Substitutions in an antibody Fv directed at UPF0102 protein CH330_03740

The target is UPF0102 protein CH330_03740, from Bacteria division WOR-3.

Target sequence: MNRKAVGQKGEQLACDFLKEKGYRILDRNHRSRLGEIDIVCNDSGAIVFVEVKTRTSNRFGLPAESVGPQKQKRLRRLAQEYLITHQLEQCDVRFDVLSIMLSSEPPAIEHIYGAF

Starting Fv, numbered sequentially along each chain: VH: EVQLQQSGPELVKPGASVKISCKTSGYTFRGGTSYWVKQSLGKSLEWIGGNLHGVNDITYKQFFKGKATLTVDKSSSTAYMELRSLTSEDSAVYYCARLVQLPDSDIYFWGQGTSVTVSS VL: DIVMTQSQKFMSTSVGDRVSVTCKSSQNVDKLLAWYQQKPGQSPKALIYSATNRASGVPDHFTGSGSGTDFTLTISNVQSADLAEYFCQQEYDDIYTFGGGTKLEIK

Structure prediction before any mutation:
């Protein structure tokens, strides 16, 4: 499975996982001049921006569980653009990370609530 | 028509603090970025810090950490910058700015500037 | 912090000429660069955002170009009203640093 197919499978698993938790998916692969958001969803009125980290092997370590400081700042700016564009400025906002290990059976998913 | 109205000039003594206001009018505050810029006489623009209002994220340039404090009152659409422990090197014009980034455009608003003069 | 360098502090030109103001960043900033005009005694006004896009109401004779580390503001058919100082600013990082400025003098 190439990197693109791995990423696509990971994002689908992430969406399925979030739906199982009762989240409503609002957008996938949102792109703008400021960057890209993997998943935007609603959790009981809060708008949640989700970064998906996918790996096919744990031989040389675990999936990256943190988003670097520079990407965090870009995601925050991109989230702000999203909220303005969709008239969601009054909603609570949260940033989550889903870490997905595809080598597990079933795939191991770690949900980091409010990761940053 | 959107306008940023800054508080008036300040003449202060060394060691004092000053709090500059920047009120947005003609547009209900909806988010975006507020940031502050220092310009000493005949010099370049120095970015001080900014607030991403939609996600409540504040960042300061290293030099201004401890010198400047940024706050916002969303109900009055007013951003504030407090400068403390003033010295003559803090004498400058201070601008507030708003940046609203949309998918197809960036929109900029600038205040008229607030002169701060620190004299002994 | 990302350092923005405008190597020319002063430029002198004549009405009708074409002038290029340059800006170089210390690291890649993609196209996340703005150009500002500041006339004497006035606040800065945005001319260009995202390196190449004119801000609302900005005349067609201002053109931005470049990406990565090298950026240019071109003023074609210079007019007397273009007497100003011009600044670049990167918006790539969360510390939005300015260039040192270029003063354009019209003869």
């Amino acid at each position: 499975m190439n990197r693109k197919a791995v990423g696509q499978k990971g994002e689908q698993l992430a969406c399925d996982f979030l739906k199982e938790k009762g989240y409503r998916i609002l957008d996938r692969n949102h792109r703008s001049r400021l960057g890209e958001i993997d998943i935007v969803c609603n959790d009981s009125g809060a708008i949640v921006f989700v970064e998906v980290k996918t790996r096919t092997s744990n031989r040389f370590g675990l999936p990256a569980e943190s988003v670097g400081p520079q990407k965090q700042k870009r995601l925050r700016r991109l989230a702000q653009e999203y909220l303005i564009t969709h008239q969601l400025e009054q909603c609570d906002v949260r940033f989550d990370v889903l870490s997905i290990m595809l080598s597990s059976e079933p795939p191991a998913i770690e949900h980091i609530y409010g990761a940053f | 028509e959107v306008q940023l109205q800054q508080s008036g000039p300040e003449l202060v003594k060394p060691g004092a603090s000053v709090k500059i206001s920047c009120k947005t009018s003609g547009y209900t505050f909806r988010g975006g970025t507020s940031y502050w810029v220092k310009q000493s006489l005949g010099k370049s623009l120095e970015w001080i810090g900014g607030n991403l209002h939609g996600v409540n994220d504040i960042t300061y340039k290293q030099f201004f950490k401890g010198k400047a404090t940024l706050t916002v009152d969303k109900s009055s659409s007013t951003a504030y910058m407090e400068l403390r422990s003033l010295t003559s090197e803090d004498s400058a014009v201070y601008y507030c700015a708003r940046l609203v980034q949309l998918p197809d455009s960036d929109i900029y608003f600038w205040g008229q500037g607030t002169s701060v003069t620190v004299s002994s | 912090d990302i350092v923005m360098t405008q190597s020319q502090k002063f430029m002198s030109t004549s009405v009708g000429d074409r002038v290029s103001v340059t800006c170089k960043s210390s690291q890649n900033v993609d196209k996340l660069l703005a150009w500002y005009q500041q006339k004497p005694g006035q606040s800065p006004k945005a001319l260009i955002y995202s390196a190449t896009n004119r801000a609302s109401g900005v005349p067609d004779h201002f053109t931005g170009s470049g990406s990565g580390t090298d950026f240019t503001l071109t003023i074609s058919n210079v007019q007397s009203a273009d007497l100003a100082e011009y600044f670049c600013q990167q918006e790539y990082d969360d510390i939005y640093t300015f260039g040192g400025g270029t003063k354009l003098e019209i003869k």

All structures and binding effects here are computed estimates that await experimental confirmation.

1. The first step substitutes heavy-chain Arg30→Asn in CDR-H1, where arginine forms a salt bridge with target Glu89. The variant ranks about level with the starting design, which remains the running best. Asn30 still rests against Glu89, suggesting that the salt bridge is dispensable.

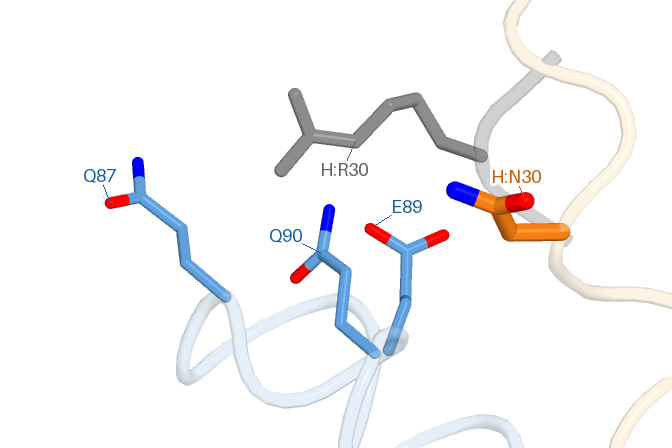
Heavy-chain Arg30→Asn, with the old side chain gray, the new one orange, and target Gln87, Glu89 and Gln90 blue. Dashes in these pictures mark polar contacts in a single prediction; the discussion ignores those that don't recur across predictions.

2. Heavy-chain Leu52→Val and Thr59→Ser in CDR-H2 accompany Leu102→Pro in CDR-H3. Leu52 lies against target Arg77 and Gln80, Thr59 hydrogen-bonds to target Lys73, and the Leu102 backbone bonds to target Arg33. The predicted effect is strongly negative. No reliable binding arrangement emerges, so contacts cannot explain the loss.

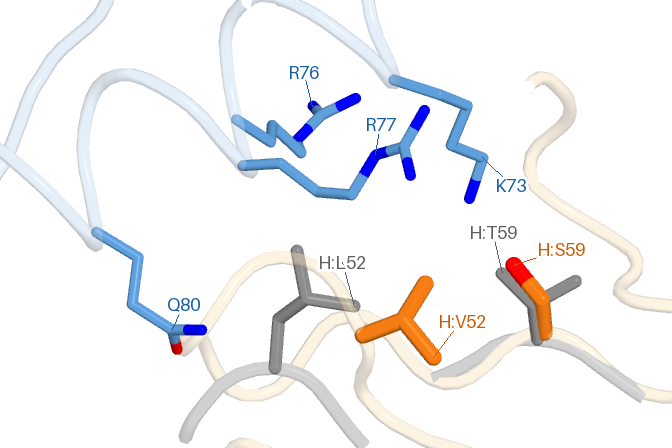
Heavy-chain Leu52→Val and Thr59→Ser, overlaid on the earlier pose beside target Lys73, Arg76, Arg77 and Gln80.

3. Light-chain Leu32→Asp in CDR-L1 is paired with Tyr49→Leu in that chain's framework. Both original residues graze target Arg33, and Leu32 also brushes target Leu34. This variant is expected to be a much weaker binder. Its placement is uncertain, and neither substitution can be singled out.

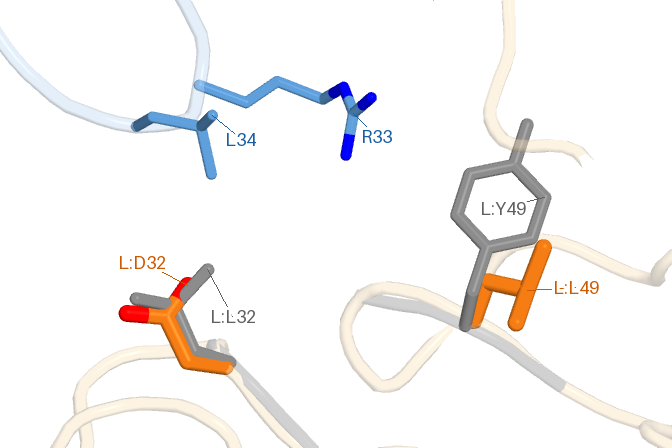
Light-chain Leu32→Asp and Tyr49→Leu, overlaid on the earlier pose beside target Arg33 and Leu34.

4. Heavy-chain Arg30→Glu reverses the charge that pairs with target Glu89. The substitution is predicted to destabilize the complex greatly. No dependable structure results, but since neutral asparagine is tolerated here, repulsion between the two carboxylates is a plausible cause.

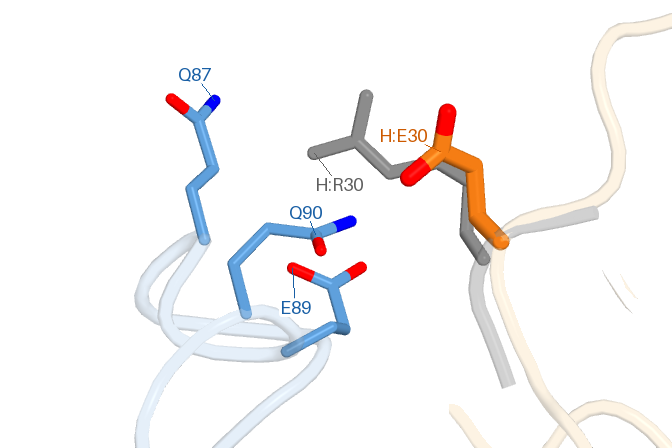
Heavy-chain Arg30→Glu, overlaid on the earlier pose beside target Gln87, Glu89 and Gln90.

5. Heavy-chain Gly54→Ala alters a CDR-H2 residue whose backbone bonds to target Gln80, while heavy-chain Gln101→Glu alters a CDR-H3 residue lying against target Leu34. The pair ranks higher and becomes the running best. Both contacts persist, Ala54 adds packing against Gln80, and Glu101 forms a salt bridge with target Arg77. The extra methyl group, the complementary charge or both may be responsible.

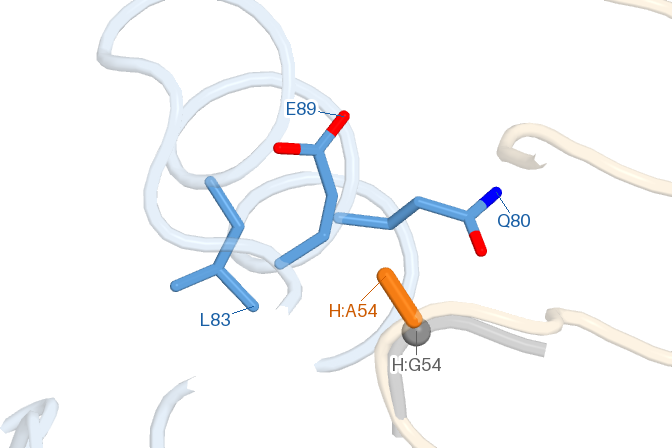
Heavy-chain Gly54→Ala near target Gln80, Leu83 and Glu89.

6. Heavy-chain Asp106→Ala in CDR-H3 joins light-chain Thr52→Ser in CDR-L2 and Tyr96→Phe in CDR-L3. Asp106 forms a salt bridge with target Arg33, Thr52 has no persistent contact, and Tyr96 hydrogen-bonds to target Arg77. The predicted effect is positive, and all three are carried forward. Ala106 and Phe96 only graze those arginines, and Ser52 remains unengaged. Elsewhere, light-chain Leu32 gains packing against target Leu34 and heavy-chain Gly31 and Val55 engage target Gln80, perhaps offsetting the lost polar bonds.

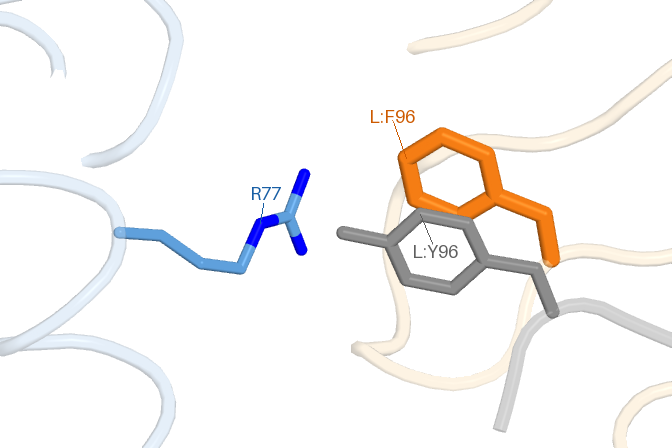
Light-chain Tyr96→Phe beside target Arg77.

7. This step combines heavy-chain Ala54→Asn with light-chain Leu32→Asp and Tyr92→Met. Ala54 contacts target Gln80, Leu83 and Glu89, Leu32 rests on target Arg33 and Leu34, and the Tyr92 backbone in CDR-L3 bonds to target Arg74 and Arg77. The variant ranks far lower. It cannot be placed reliably, and although Asp32 recurs from step 3, its contribution is not isolated.

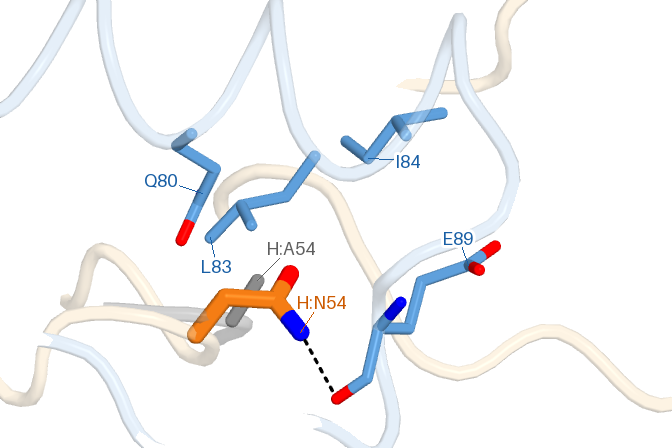
Heavy-chain Ala54→Asn near target Gln80, Leu83, Ile84 and Glu89.

8. Light-chain Leu32→His alone replaces the side chain resting on target Arg33 and Leu34. A much weaker binder is expected. His32 touches and hydrogen-bonds to Arg33 but leaves Leu34, and light-chain Tyr92 loses its backbone bond to target Arg74. A polar bond apparently cannot replace leucine's hydrophobic fit.

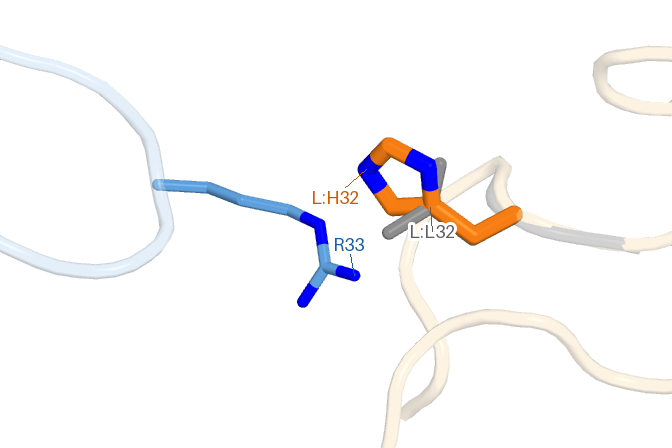
Light-chain Leu32→His beside target Arg33, with the earlier binder overlaid on the new pose.

9. Light-chain Ser50→Asp places an acid in CDR-L2, where serine lightly contacts target Arg33. The predicted effect is roughly neutral, so serine stays. Asp50 packs against Arg33 and forms a salt bridge, whose benefit may be cancelled by the cost of stripping water from the charges.

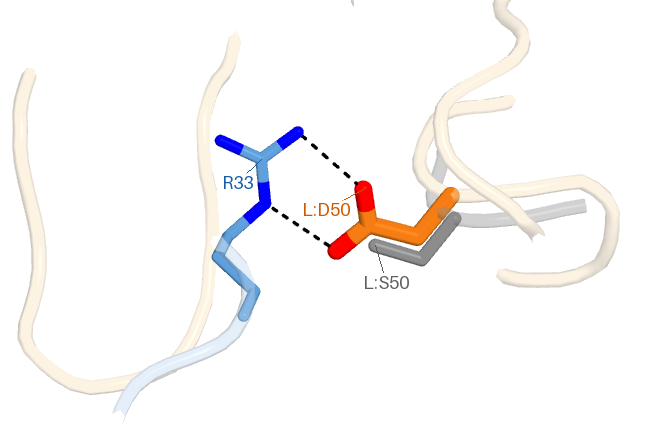
Light-chain Ser50→Asp beside target Arg33.

10. Heavy-chain Asp57→Gln and Ala106→Glu accompany light-chain Leu32→Val. Asp57 in CDR-H2 pairs with target Lys73 and lies against target Arg76, Ala106 grazes target Arg33, and Leu32 covers target Arg33 and Leu34. Together they are predicted to destabilize the complex severely. Gln57 hydrogen-bonds to Arg76 but lacks the Lys73 salt bridge, Glu106 pairs with Arg33, and Val32 merely brushes target Arg74. The lost packing and ion pair probably outweigh the new bonds.

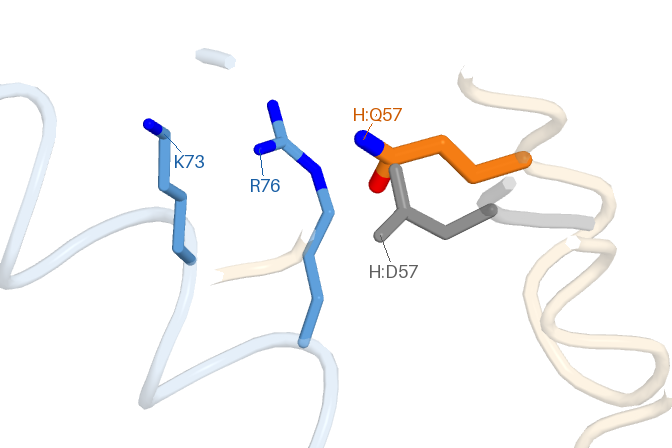
Heavy-chain Asp57→Gln near target Lys73 and Arg76.

11. Heavy-chain His53→Leu changes a CDR-H2 residue in marginal contact with target Gln80. The variant is expected to be a stronger binder and becomes the running best. The Leu53 backbone bonds to Gln80, while heavy-chain Arg30 and Val100 gain packing against target Gln90 and Ile84, respectively, although two other Gln80 contacts disappear. Leucine may therefore act indirectly, by adjusting how the loops sit.

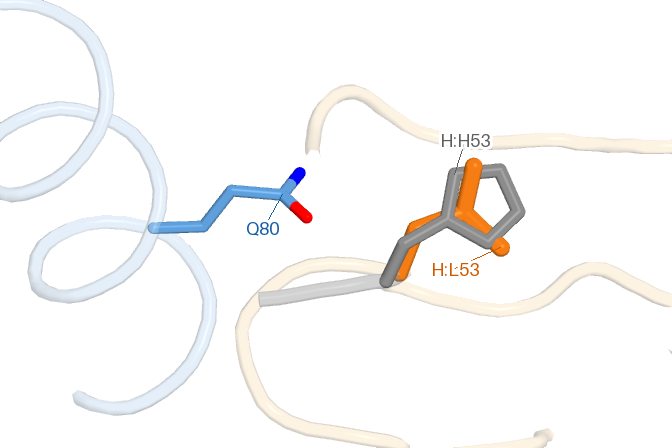
Heavy-chain His53→Leu beside target Gln80.

12. Light-chain Leu32→Ile, Ser50→Thr and Glu91→Arg come together. All three original residues contact target Arg33, through packing, a hydrogen bond and a salt bridge, respectively. Leu32 also touches target Leu34, and the Glu91 backbone in CDR-L3 bonds to target Arg77. The combination ranks lower. Ile32 and Thr50 make no lasting contact, while Arg91 keeps the backbone bond but brings positive charge near Arg77. Repulsion and a loosened hold on Arg33 are both plausible causes.

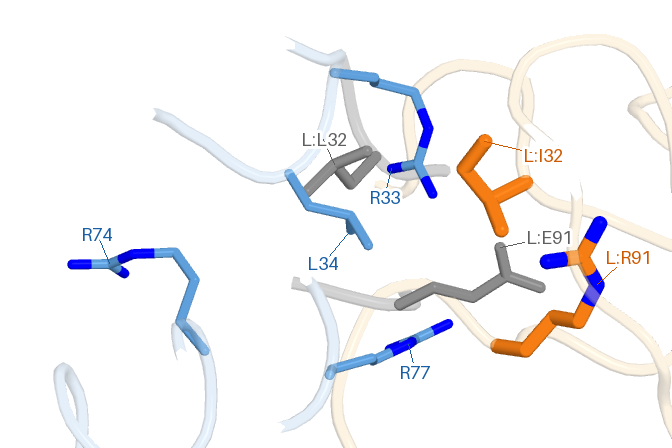
Light-chain Glu91→Arg and Leu32→Ile near target Arg33, Leu34, Arg74 and Arg77.

13. Heavy-chain Leu52→Phe enlarges a side chain nestled against target Arg76, Arg77 and Gln80. The predicted effect is large and negative. Phe52 retains only the latter two contacts, and packing against target Ile84 and Glu89 is lost elsewhere. The ring may fit poorly enough to shift neighbouring loops.

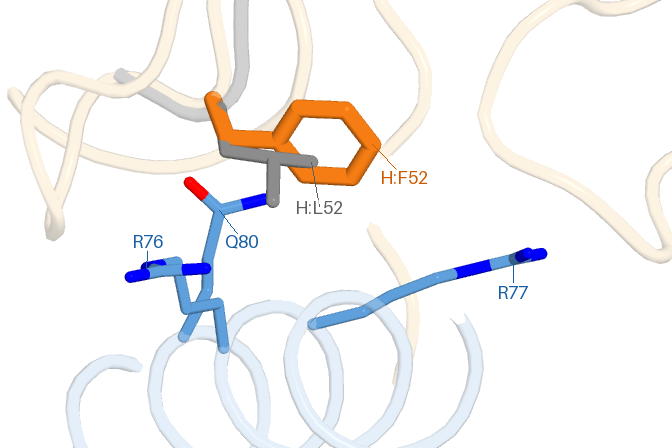
Heavy-chain Leu52→Phe near target Arg76, Arg77 and Gln80.

14. Heavy-chain Val55→Glu in CDR-H2 and light-chain Asp94→Gln in CDR-L3 replace residues lying against target Arg76 and Lys73, respectively. The pair ranks far lower. Glu55 gains a salt bridge to Arg76 and Gln94 a hydrogen bond to Lys73, but heavy-chain Asp57 loses its contacts with both, and heavy-chain Thr33 loses its bond to target Gln80. The new interactions seem to displace existing ones.

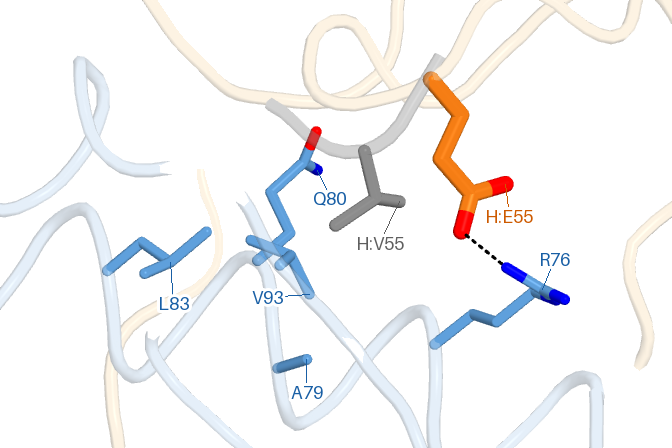
Heavy-chain Val55→Glu near target Arg76, Ala79, Gln80, Leu83 and Val93.

15. Heavy-chain Pro103→Leu in CDR-H3 accompanies light-chain Asp94→Ser. Pro103 touches target Ser32 and Glu81 and shares a backbone hydrogen bond with target Arg33, while Asp94 touches target Lys73. The ranking is essentially unchanged, and neither substitution is kept. Ser94 retains its contact, while Leu103 stays against Ser32 and bonds through its backbone to target Thr85. Light-chain Glu91 loses its Arg33 salt bridge, so gains and losses may balance.

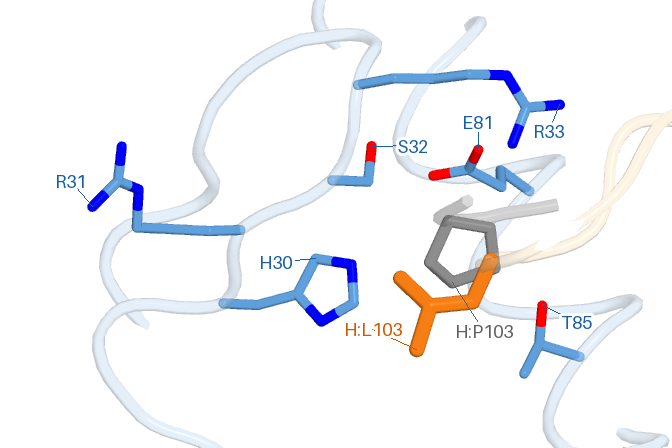
Heavy-chain Pro103→Leu near target Ser32, Arg33, Glu81 and Thr85.

The best design overall comes from step 11 and ranks far higher than the start, with a confidently predicted interface. It carries heavy-chain His53→Leu, Gly54→Ala, Gln101→Glu and Asp106→Ala, plus light-chain Thr52→Ser and Tyr96→Phe.

Final Fv: VH: EVQLQQSGPELVKPGASVKISCKTSGYTFRGGTSYWVKQSLGKSLEWIGGNLLAVNDITYKQFFKGKATLTVDKSSSTAYMELRSLTSEDSAVYYCARLVELPDSAIYFWGQGTSVTVSS VL: DIVMTQSQKFMSTSVGDRVSVTCKSSQNVDKLLAWYQQKPGQSPKALIYSASNRASGVPDHFTGSGSGTDFTLTISNVQSADLAEYFCQQEYDDIFTFGGGTKLEIK

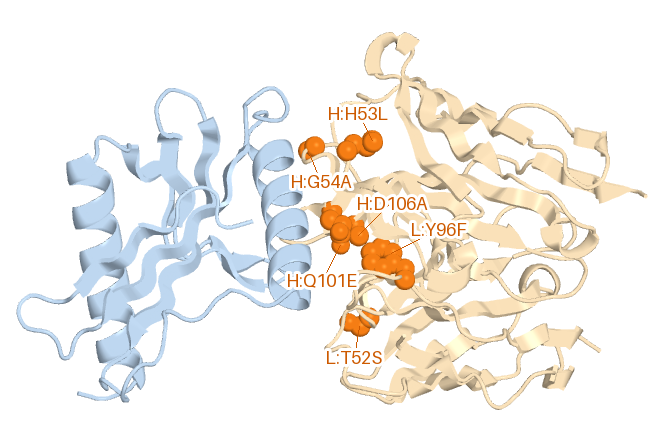
The whole final complex, with the target pale blue, the binder pale orange, and side chains that differ from the start as orange spheres.

The predictions favor well-placed acids against this basic surface: heavy-chain Asp57 for target Lys73, heavy-chain Glu101 for target Arg33 and Arg77, and light-chain Glu91 for target Arg33. They also favor aliphatic side chains at heavy-chain positions 52 to 55, along the target helix bearing Arg76 and Gln80, with the latter held by backbone bonds and heavy-chain Thr33. Leucine appears particularly suited to heavy-chain position 52 and light-chain position 32, since every variant replacing either ranks lower, although only phenylalanine and histidine, respectively, are tested alone.

The features to avoid are an acid at heavy-chain position 30 and, less certainly, a base at light-chain position 91. Additional salt bridges bring no assured predicted gain, especially when existing packing or ion pairs are lost alongside them.